Single and paired side-chain swaps in a nanobody against a fungal pathogenesis-related protein 1

The site considered here gives a binder no single kind of chemistry to work with. Positive and negative side chains lie close together on it, so a charge that pairs well with one residue can sit badly beside the next. Between them are a few greasy and aromatic patches, and exposed strand backbone that can hydrogen-bond to a binder loop. The target is pathogenesis-related protein 1 from the fungus Moniliophthora, and the binder is a nanobody, a single antibody domain that makes contact mainly through three loops, CDR1, CDR2 and CDR3. The structures and the effects on binding described below come from a prediction model; they are reasoned estimates, and nothing here has been measured.

The target sequence is: MHLNVFLPLLSLSLALAAPTPRADDSNDSWLKPHNDERANHGAGNLTWSSDLASAAQDWANQCRFQTSDSNYGENVARGSGQFAPKDAVNLWLKDKQDYNSQNPSPSSWTQIVWKSTTQLGCAQAKCPTTNGDNQQDEQTFYVCYYDPAGNVRGAYNNNVQP

The starting nanobody is: EVQLLESGGGLVQAGDSLRLSCAASGRSLSKYAMGWFRQAPGKEREFVAAISWNGGRTYYADSVKGRFTISRDNAKNTVYLQMNSLKPEDTAIYYCAAFGALSFEEFTSPADADYWGQGTQVTVSS

Modelled complex:
């Protein structure tokens, strides 16, 4: 039996997963940091997929701060405050320093530079959270989908140039 | 959904070692960064250690650096905390936590954890 919810529902303003203004959500805000990194690592440019972006938005709106069980490649991030798509990509790029071509393993970075991946679609959502004292807070959940998926076992040497 | 269960706590003397384990069920831990937090009586839950999902990056609170080591065995779906040179100040309930997304806070905030274990007591007597 759950709490009495006659807290008249918090106005939807904090629970809404409304997208940010489209100018900063544009394909270029996500594509450029991906493609800049790919160029440094011998991978061709990704192109935007509105189908992947729509799927990413649907997952982001669920506010479940983890990867989905989709067959796409996937990177996710979260944080309080206002971070741009570039900042989420930079967070994922930190895994580059852990890459070892003699014993490769999957990471957020290996998906970004995966040569055979051709399409990108990303989204973000504002999600209510609780802190450790059960107080309400808000974080942004960032989701990118990649197709074809990277991080395939046995294929790192062909798809990841260090 | 992920279920986390800690074990390995107990009563020890200062200077002793303990190894805590955190076994998971539901989803593979390879999809999660993992951490250990602790809570002493009357205090807030505080960060102890964290490890990235592939084990390539580890993070430690200053108070435990050099004494504690976090590790993971994704094949066993388990995370460990090796605690050496224990002090009475390490007395706390130790909680395992899972993080489903990379965080700008680098896994040091309890608010970013998505799943928690129920905790295991560690008591260090002088």
């Amino acid at each position: 039996m759950h709490l009495n919810v006659f807290l008249p529902l918090l106005s939807l303003s904090l629970a809404l997963a409304a997208p940010t203004p489209r100018a900063d959500d544009s394909n270029d805000s996500w594509l450029k940091p991906h493609n800049d990194e790919r160029a440094n690592h011998g991978a061709g440019n990704l192109t935007w997929s509105s189908d992947l972006a729509s799927a990413a938005q649907d997952w982001a709106n669920q506010c479940r701060f983890q990867t989905s069980d989709s067959n796409y490649g996937e990177n996710v991030a979260r944080g309080s405050g206002q971070f741009a798509p570039k900042d989420a990509v930079n967070l994922w790029l930190k895994d580059k320093q852990d890459y070892n071509s003699q014993n490769p393993s999957p990471s957020s970075w290996t998906q970004i530079v995966w040569k055979s991946t051709t399409q990108l679609g990303c989204a973000q959502a504002k999600c209510p959270t609780t802190n450790g004292d059960n107080q309400q807070d808000e974080q942004t959940f960032y989701v990118c989908y990649y197709d074809p998926a990277g991080n395939v076992r046995g294929a790192y040497n062909n798809n990841v140039q260090p | 959904e992920v279920q986390l269960l800690e074990s390995g706590g107990g009563l020890v003397q200062a200077g002793d070692s303990l190894r805590l384990s955190c076994a998971a069920s539901g989803r593979s831990l390879s999809k999660y960064a993992m951490g250990w937090f602790r809570q002493a009586p009357g205090k807030e839950r505080e960060f102890v250690a964290a490890i990235s999902w592939n084990g390539g990056r580890t993070y430690y609170a200053d108070s435990v650096k050099g004494r504690f080591t976090i590790s993971r065995d994704n094949a066993k779906n388990t995370v460990y905390l090796q605690m050496n040179s224990l002090k009475p100040e390490d007395t706390a309930i130790y909680y395992c936590a899972a993080f489903g997304a990379l965080s700008f806070e680098e896994f040091t905030s309890p608010a970013d954890a998505d799943y928690w274990g129920q905790g295991t007591q560690v008591t260090v007597s002088s």

Residues are numbered sequentially along each chain. In the starting model, CDR3 does most of the work. Binder residues Ala101, Leu102 and Phe104 pair through their backbones with target Phe65 and Arg78, while Asp112 and Asp114 form salt bridges with target Arg78. Glu106 does the same with target Lys94. From CDR1, Arg27 reaches target Thr67 and Asp69. In CDR2, Arg57 lies close to target Lys94, a like charge.

The first variant, Arg27Lys + Lys31His, changes two CDR1 residues and scores far below the starting design, which stays the current lead. Arg27 hydrogen-bonds to the backbone of target Thr67 and forms a salt bridge with target Asp69, whereas Lys31 only grazes Thr67. With both swaps in place the model finds no placement it trusts, so there are no new contacts to compare. Lysine keeps the positive charge but offers fewer hydrogen-bonding groups than arginine, which may matter at position 27, though the pair cannot be separated.

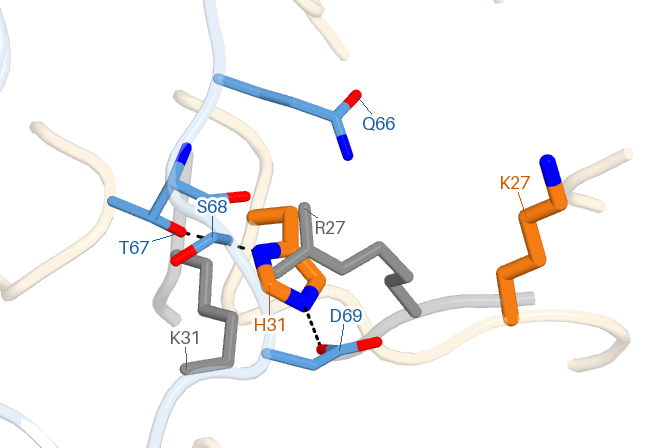
Close-up of Arg27Lys + Lys31His, with the old side chains in gray, the new ones in orange, and target residues Gln66, Thr67, Ser68 and Asp69 in blue. The close-ups each come from a single predicted structure, whose polar contacts are dashed; the text counts only contacts that most of the models share.

Phe99Ser + Leu102Phe alters two CDR3 positions and is strongly disfavored by the calculation. Phe99 has no lasting contact with the target. Leu102 pairs through its backbone with target Arg78 and rests its side chain on target Leu91 and Trp92. The variant has no reliable pose. The larger phenylalanine may fit poorly at 102, but losing the aromatic ring at 99 could equally be responsible. The lead is unchanged.

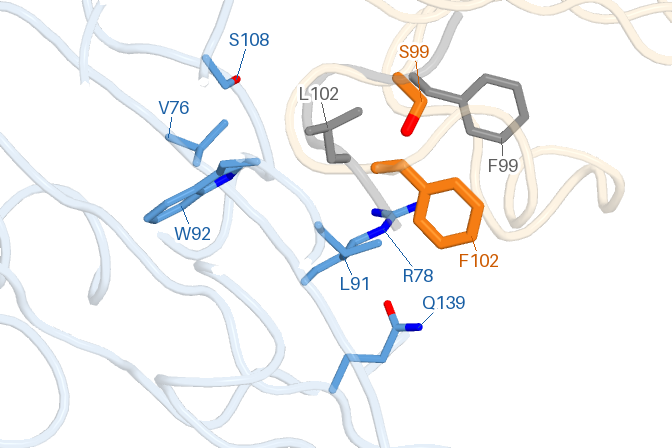
Close-up of Phe99Ser + Leu102Phe, with target residues Val76, Arg78, Leu91, Trp92, Ser108 and Gln139.

Ala101Val, a single swap in CDR3, is predicted to be very harmful. In the current lead, Ala101 pairs through its backbone with target Phe65, and its small side chain lies against target Val76, Ala77 and Arg78. Valine is just as greasy but bulkier, and the model no longer settles on a dependable arrangement. A likely reading is that there is little spare room here. The starting design remains the lead.

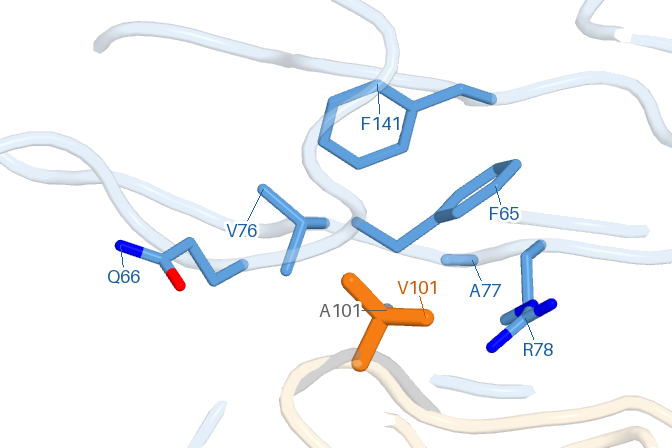
Close-up of Ala101Val, with target residues Phe65, Gln66, Val76, Ala77, Arg78 and Phe141.

Glu106Gln, also in CDR3, scores far below the current lead and is not carried forward. Glu106 forms a salt bridge with target Lys94. Glutamine has nearly the same size and shape but no charge, so it cannot make that bridge. No trustworthy pose emerges for the variant. Loss of the charge pair is a plausible cause in this particular design, since little else about the side chain changes.

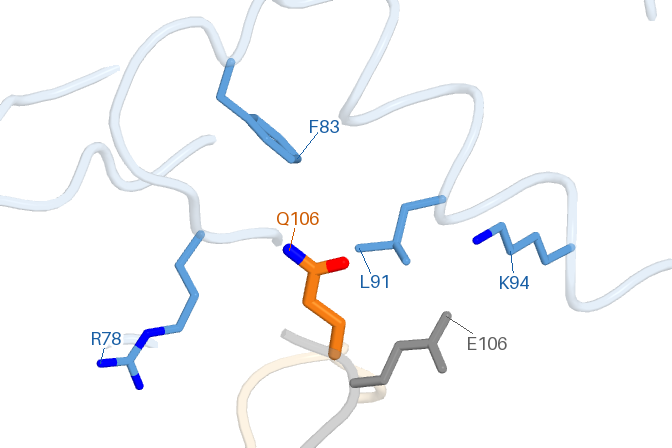
Close-up of Glu106Gln, with target residues Arg78, Phe83, Leu91 and Lys94.

Gly56Arg moves to CDR2, and the calculation places it below the lead, by a clear but not extreme margin. Gly56 makes only slight contact with target Asp98. An arginine might be expected to pair with that acid, yet the predicted complex is too uncertain to show whether it does. The contacts therefore do not explain the result; the jump from no side chain to a long one may simply be hard to accommodate. The lead stands.

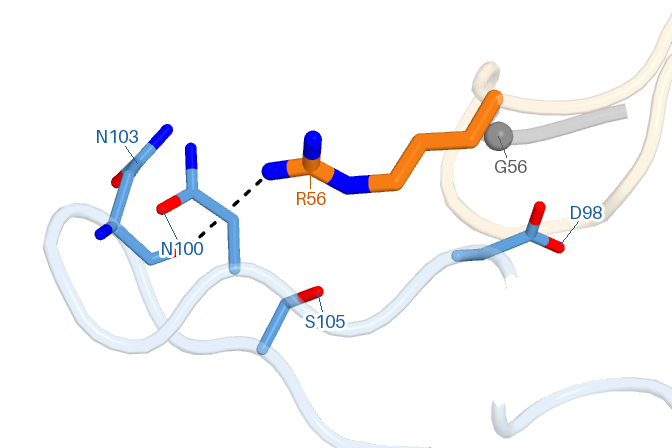
Close-up of Gly56Arg, with target residues Asp98, Asn100, Asn103 and Ser105.

Asn54Thr + Ala111Asp joins a CDR2 swap to a CDR3 swap. It scores far above the starting design and becomes the current lead. Asn54 had only brushed target Ser105, Pro106 and Ser107; Thr54 hydrogen-bonds to target Asp98 and packs against Asp98 and Ser107. Ala111 had made only slight contact with target Arg78, Thr130 and Asn131, while Asp111 rests on Asn131 and hydrogen-bonds to the backbone of Gly132. Both positions turn loose contacts into definite ones, which probably helps, but the share owed to each is unknown.

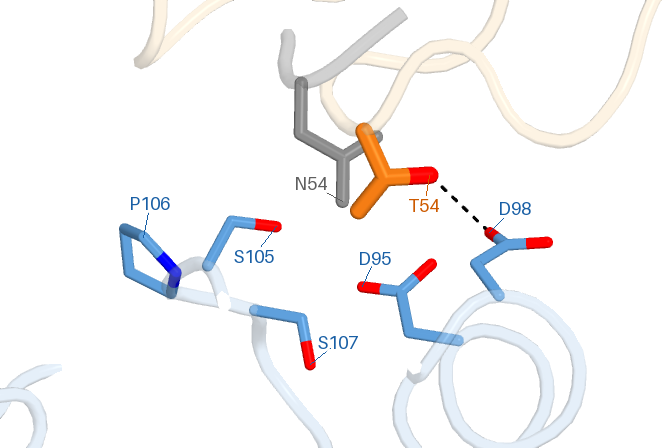
Close-up of Asn54Thr, with target residues Asp95, Asp98, Ser105, Pro106 and Ser107.

Leu102Gln, made on this new lead, is favored by the calculation and is carried forward in turn. The backbone pairing with target Arg78 survives, as does packing on target Leu91, but contact with target Trp92 disappears. The contacts thus shrink slightly while the score rises, so they do not account for the gain. Perhaps a polar side chain is better suited than leucine to such mixed, partly charged surroundings.

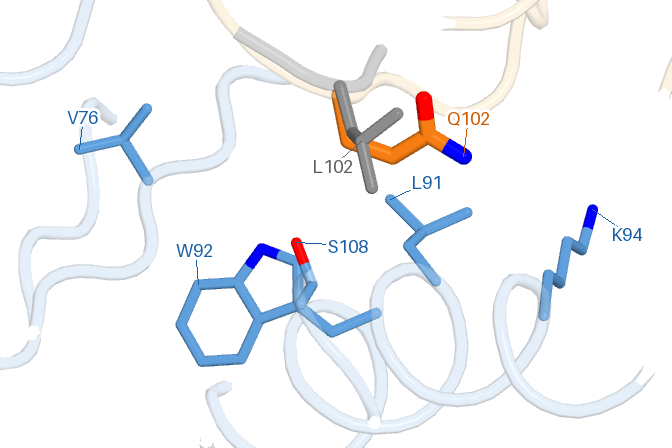
Close-up of Leu102Gln, with target residues Val76, Leu91, Trp92, Lys94 and Ser108.

Glu106Tyr returns to the residue facing target Lys94, and it scores below the current lead. Glu106 both packs on Lys94 and forms a salt bridge with it. Tyr106 still packs there and adds target Leu91, while Gln102 gains contact with target Ala77. The extra packing apparently does not repay the lost charge pair. The lead keeps its glutamate.

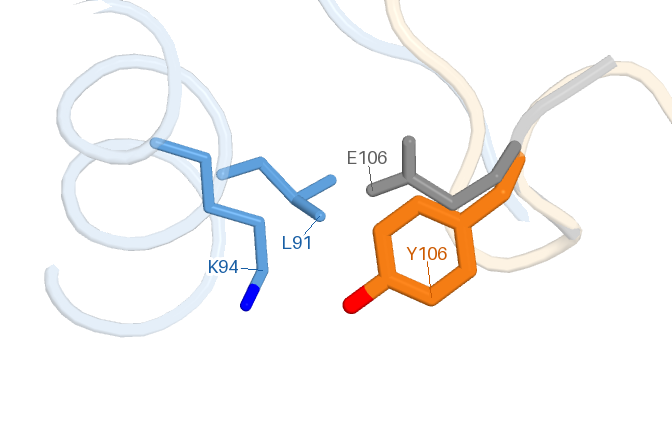
Close-up of Glu106Tyr, with target residues Leu91 and Lys94.

Gly100Val, at the start of the CDR3 contact region, is predicted to be very harmful. Gly100 only skims target Phe65, Gln66, Thr67 and Val76. Val100 packs on Gln66, but several neighbors lose their hold: Arg27 gives up a hydrogen bond to target Thr67, Tyr32 its hydrogen bond to Gln66, and Ala101 its backbone pairing with Phe65. The added bulk probably pushes the loop out of its best position. The variant is dropped.

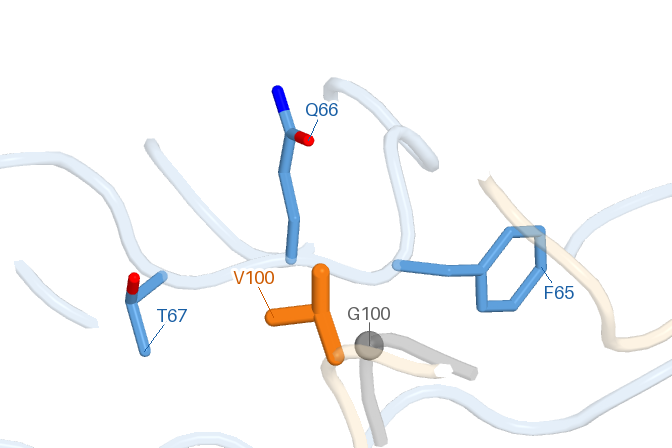
Close-up of Gly100Val, with target residues Phe65, Gln66 and Thr67.

Arg27Tyr + Phe104Tyr pairs a CDR1 swap with one in CDR3, and it scores far below the lead, which is kept. Arg27 holds target Thr67 by hydrogen bonds and target Asp69 by a salt bridge; Tyr27 has no steady contact at all. Phe104 packs on target Phe83, Asp87 and Leu91, whereas Tyr104 only grazes Arg78 and Leu91. Losing the positive charge opposite Asp69 is a likely part of the damage, but position 104 also loosens, so the blame stays shared.

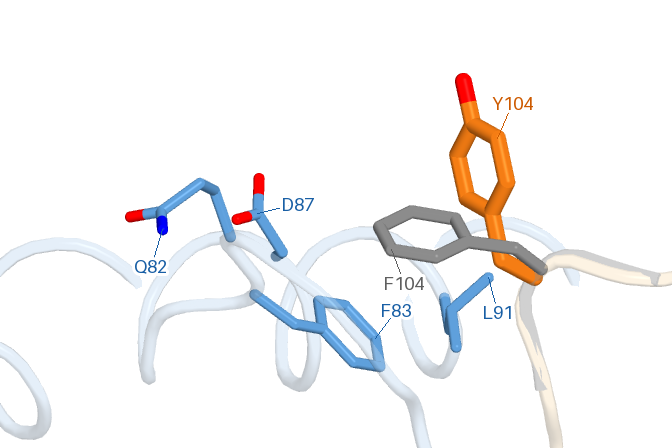
Close-up of Phe104Tyr, with target residues Gln82, Phe83, Asp87 and Leu91.

Tyr115Leu, near the end of CDR3, is disfavored by the calculation, and the lead does not change. Tyr115 hydrogen-bonds to target Gln66. Leucine cannot form a side-chain hydrogen bond and is left without any lasting contact, which is a sufficient, if inferred, reason for the lower score.

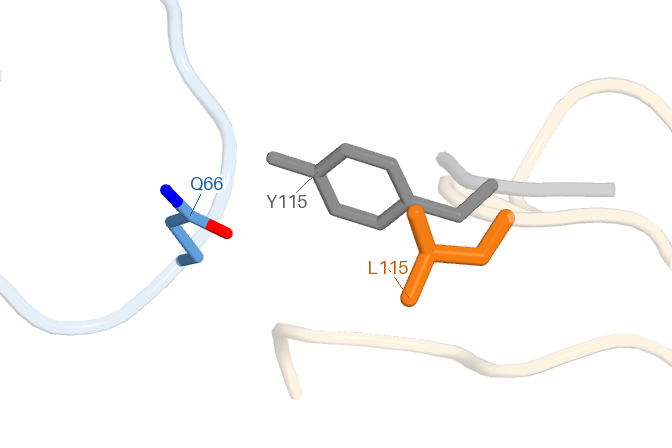
Close-up of Tyr115Leu, with target residue Gln66.

Phe104Arg + Asp111Tyr changes two CDR3 residues, scores above the current lead and replaces it. Arg104 keeps the packing on target Phe83, gives up Asp87 and Leu91, and gains a hydrogen bond to the backbone of target Gln82. Tyr111 packs on target Asn131 and Gly132, in place of the aspartate's packing on Asn131 and hydrogen bond to the Gly132 backbone. Arginine's ability to pack and hydrogen-bond at once may suit position 104, but the two swaps are not tested apart.

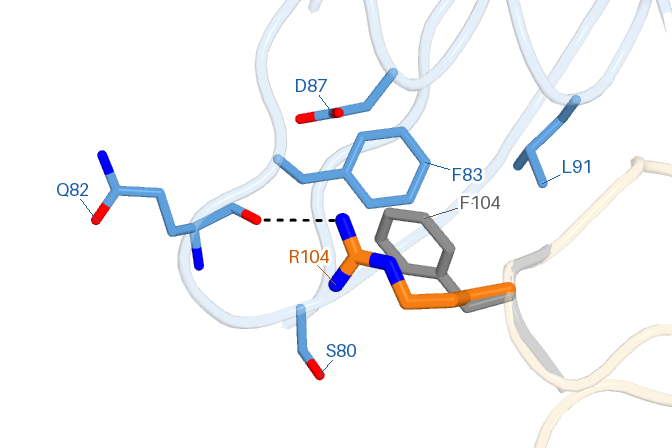
Close-up of Phe104Arg, with target residues Ser80, Gln82, Phe83, Asp87 and Leu91.

Arg57Ser + Tyr115Arg combines CDR2 and CDR3 swaps and scores below the new lead. In that lead, Arg57 forms salt bridges with target Asp95 and Asp98 and packs on Lys94 and Gln97; Ser57 retains only hydrogen bonds to Gln97 and Asp98. Tyr115 loses its hydrogen bond and packing on target Gln66, and Arg115 finds no steady partner. Gln102 gains a hydrogen bond to Asp95, while Thr54 and Ala101 lose some packing. Fewer charge pairs at 57 may contribute, but the fault cannot be assigned to one swap.

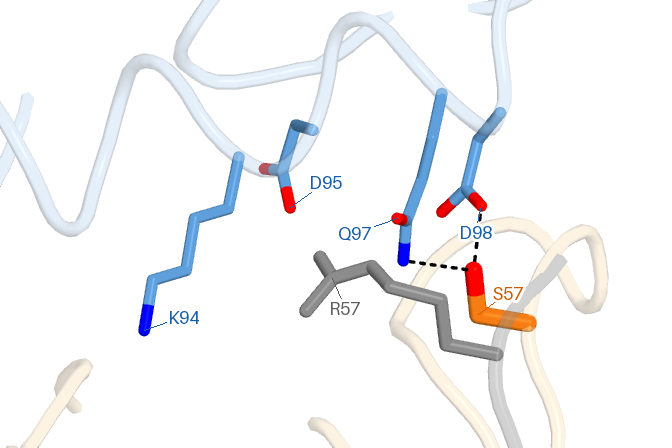
Close-up of Arg57Ser, with target residues Lys94, Asp95, Gln97 and Asp98.

Glu106Gln, now placed in the improved lead, is predicted to be harmless: it scores about level, and the lead is retained. Glu106 packs on target Lys94 and forms a salt bridge with it, while Gln106 merely touches Leu91 and Lys94. The same swap was very costly in the starting design. Contacts gained since then may make this salt bridge less critical, though that remains an inference.

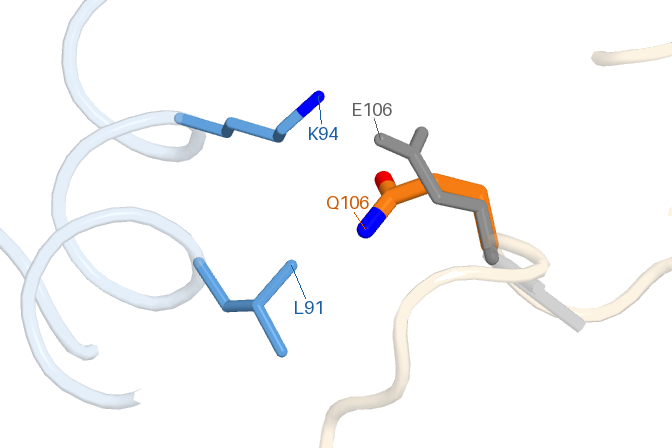
Close-up of Glu106Gln in the improved lead, with target residues Leu91 and Lys94.

Arg27Gln + Asp112Ser, across CDR1 and CDR3, falls far below the current lead. Gln27 keeps none of the arginine's contacts with target Thr67 and Asp69. Ser112 retains the backbone hydrogen bond to target Arg78 and the hydrogen bond to Gln139, but loses the salt bridge with Arg78. Trp53 and Tyr111 gain contacts, while Glu1 loses its salt bridge with target Arg64, and Ala101 and Gln102 lose packing. Both swaps remove a charge that had an opposite partner, a reasonable explanation for the pair as a whole.

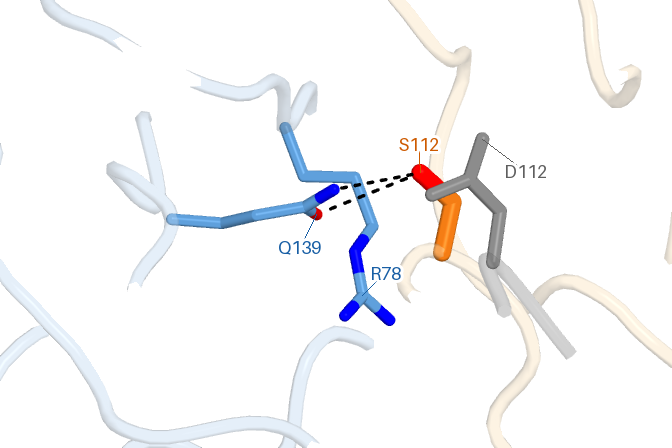
Close-up of Asp112Ser, with target residues Arg78 and Gln139.

The overall best is therefore the lead established by Phe104Arg + Asp111Tyr, which also carries Asn54Thr and Leu102Gln. It scores far above the starting design, and its predicted interface is confident.

The final sequence is: EVQLLESGGGLVQAGDSLRLSCAASGRSLSKYAMGWFRQAPGKEREFVAAISWTGGRTYYADSVKGRFTISRDNAKNTVYLQMNSLKPEDTAIYYCAAFGAQSREEFTSPYDADYWGQGTQVTVSS

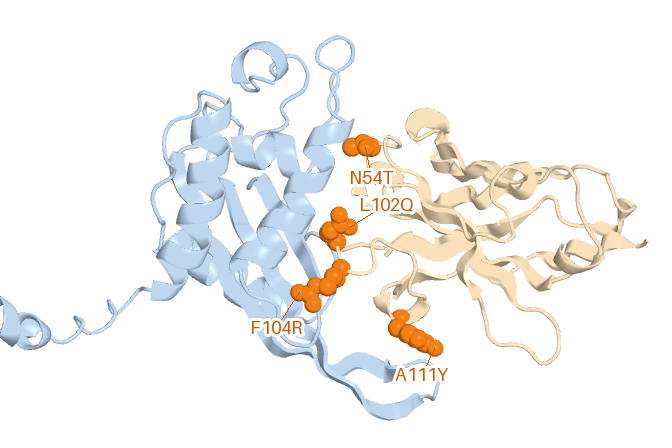
The whole final complex, with the target in pale blue, the binder in pale orange, and the side chains that differ from the starting design as orange spheres.

Taken together, the predictions favor a binder that matches this target's charges one by one. Arginine is preferred at position 27, facing target Thr67 and Asp69: lysine, tyrosine and glutamine all appear in much poorer variants, though always beside a second swap. Arginine at 57 suits target Asp95 and Asp98, and aspartate at 112 suits Arg78, with the same reservation. At 106, facing Lys94, glutamate is the safe choice; tyrosine scores lower, and glutamine is tolerated only in the improved design. Tyrosine at 115 is favored for its contact with target Gln66.

Where CDR3 runs along the target's strand, small residues are preferred: glycine at 100 and alanine at 101, since valine at either scores far lower. Glutamine is favored over leucine at 102. Threonine at 54, arginine at 104 and tyrosine at 111 belong to the best design, but each arrived with a partner, so their separate worth is open. What the predictions advise against is added bulk beside the strand, the loss of a charge that already has a partner, and greasy replacements for side chains that hydrogen-bond.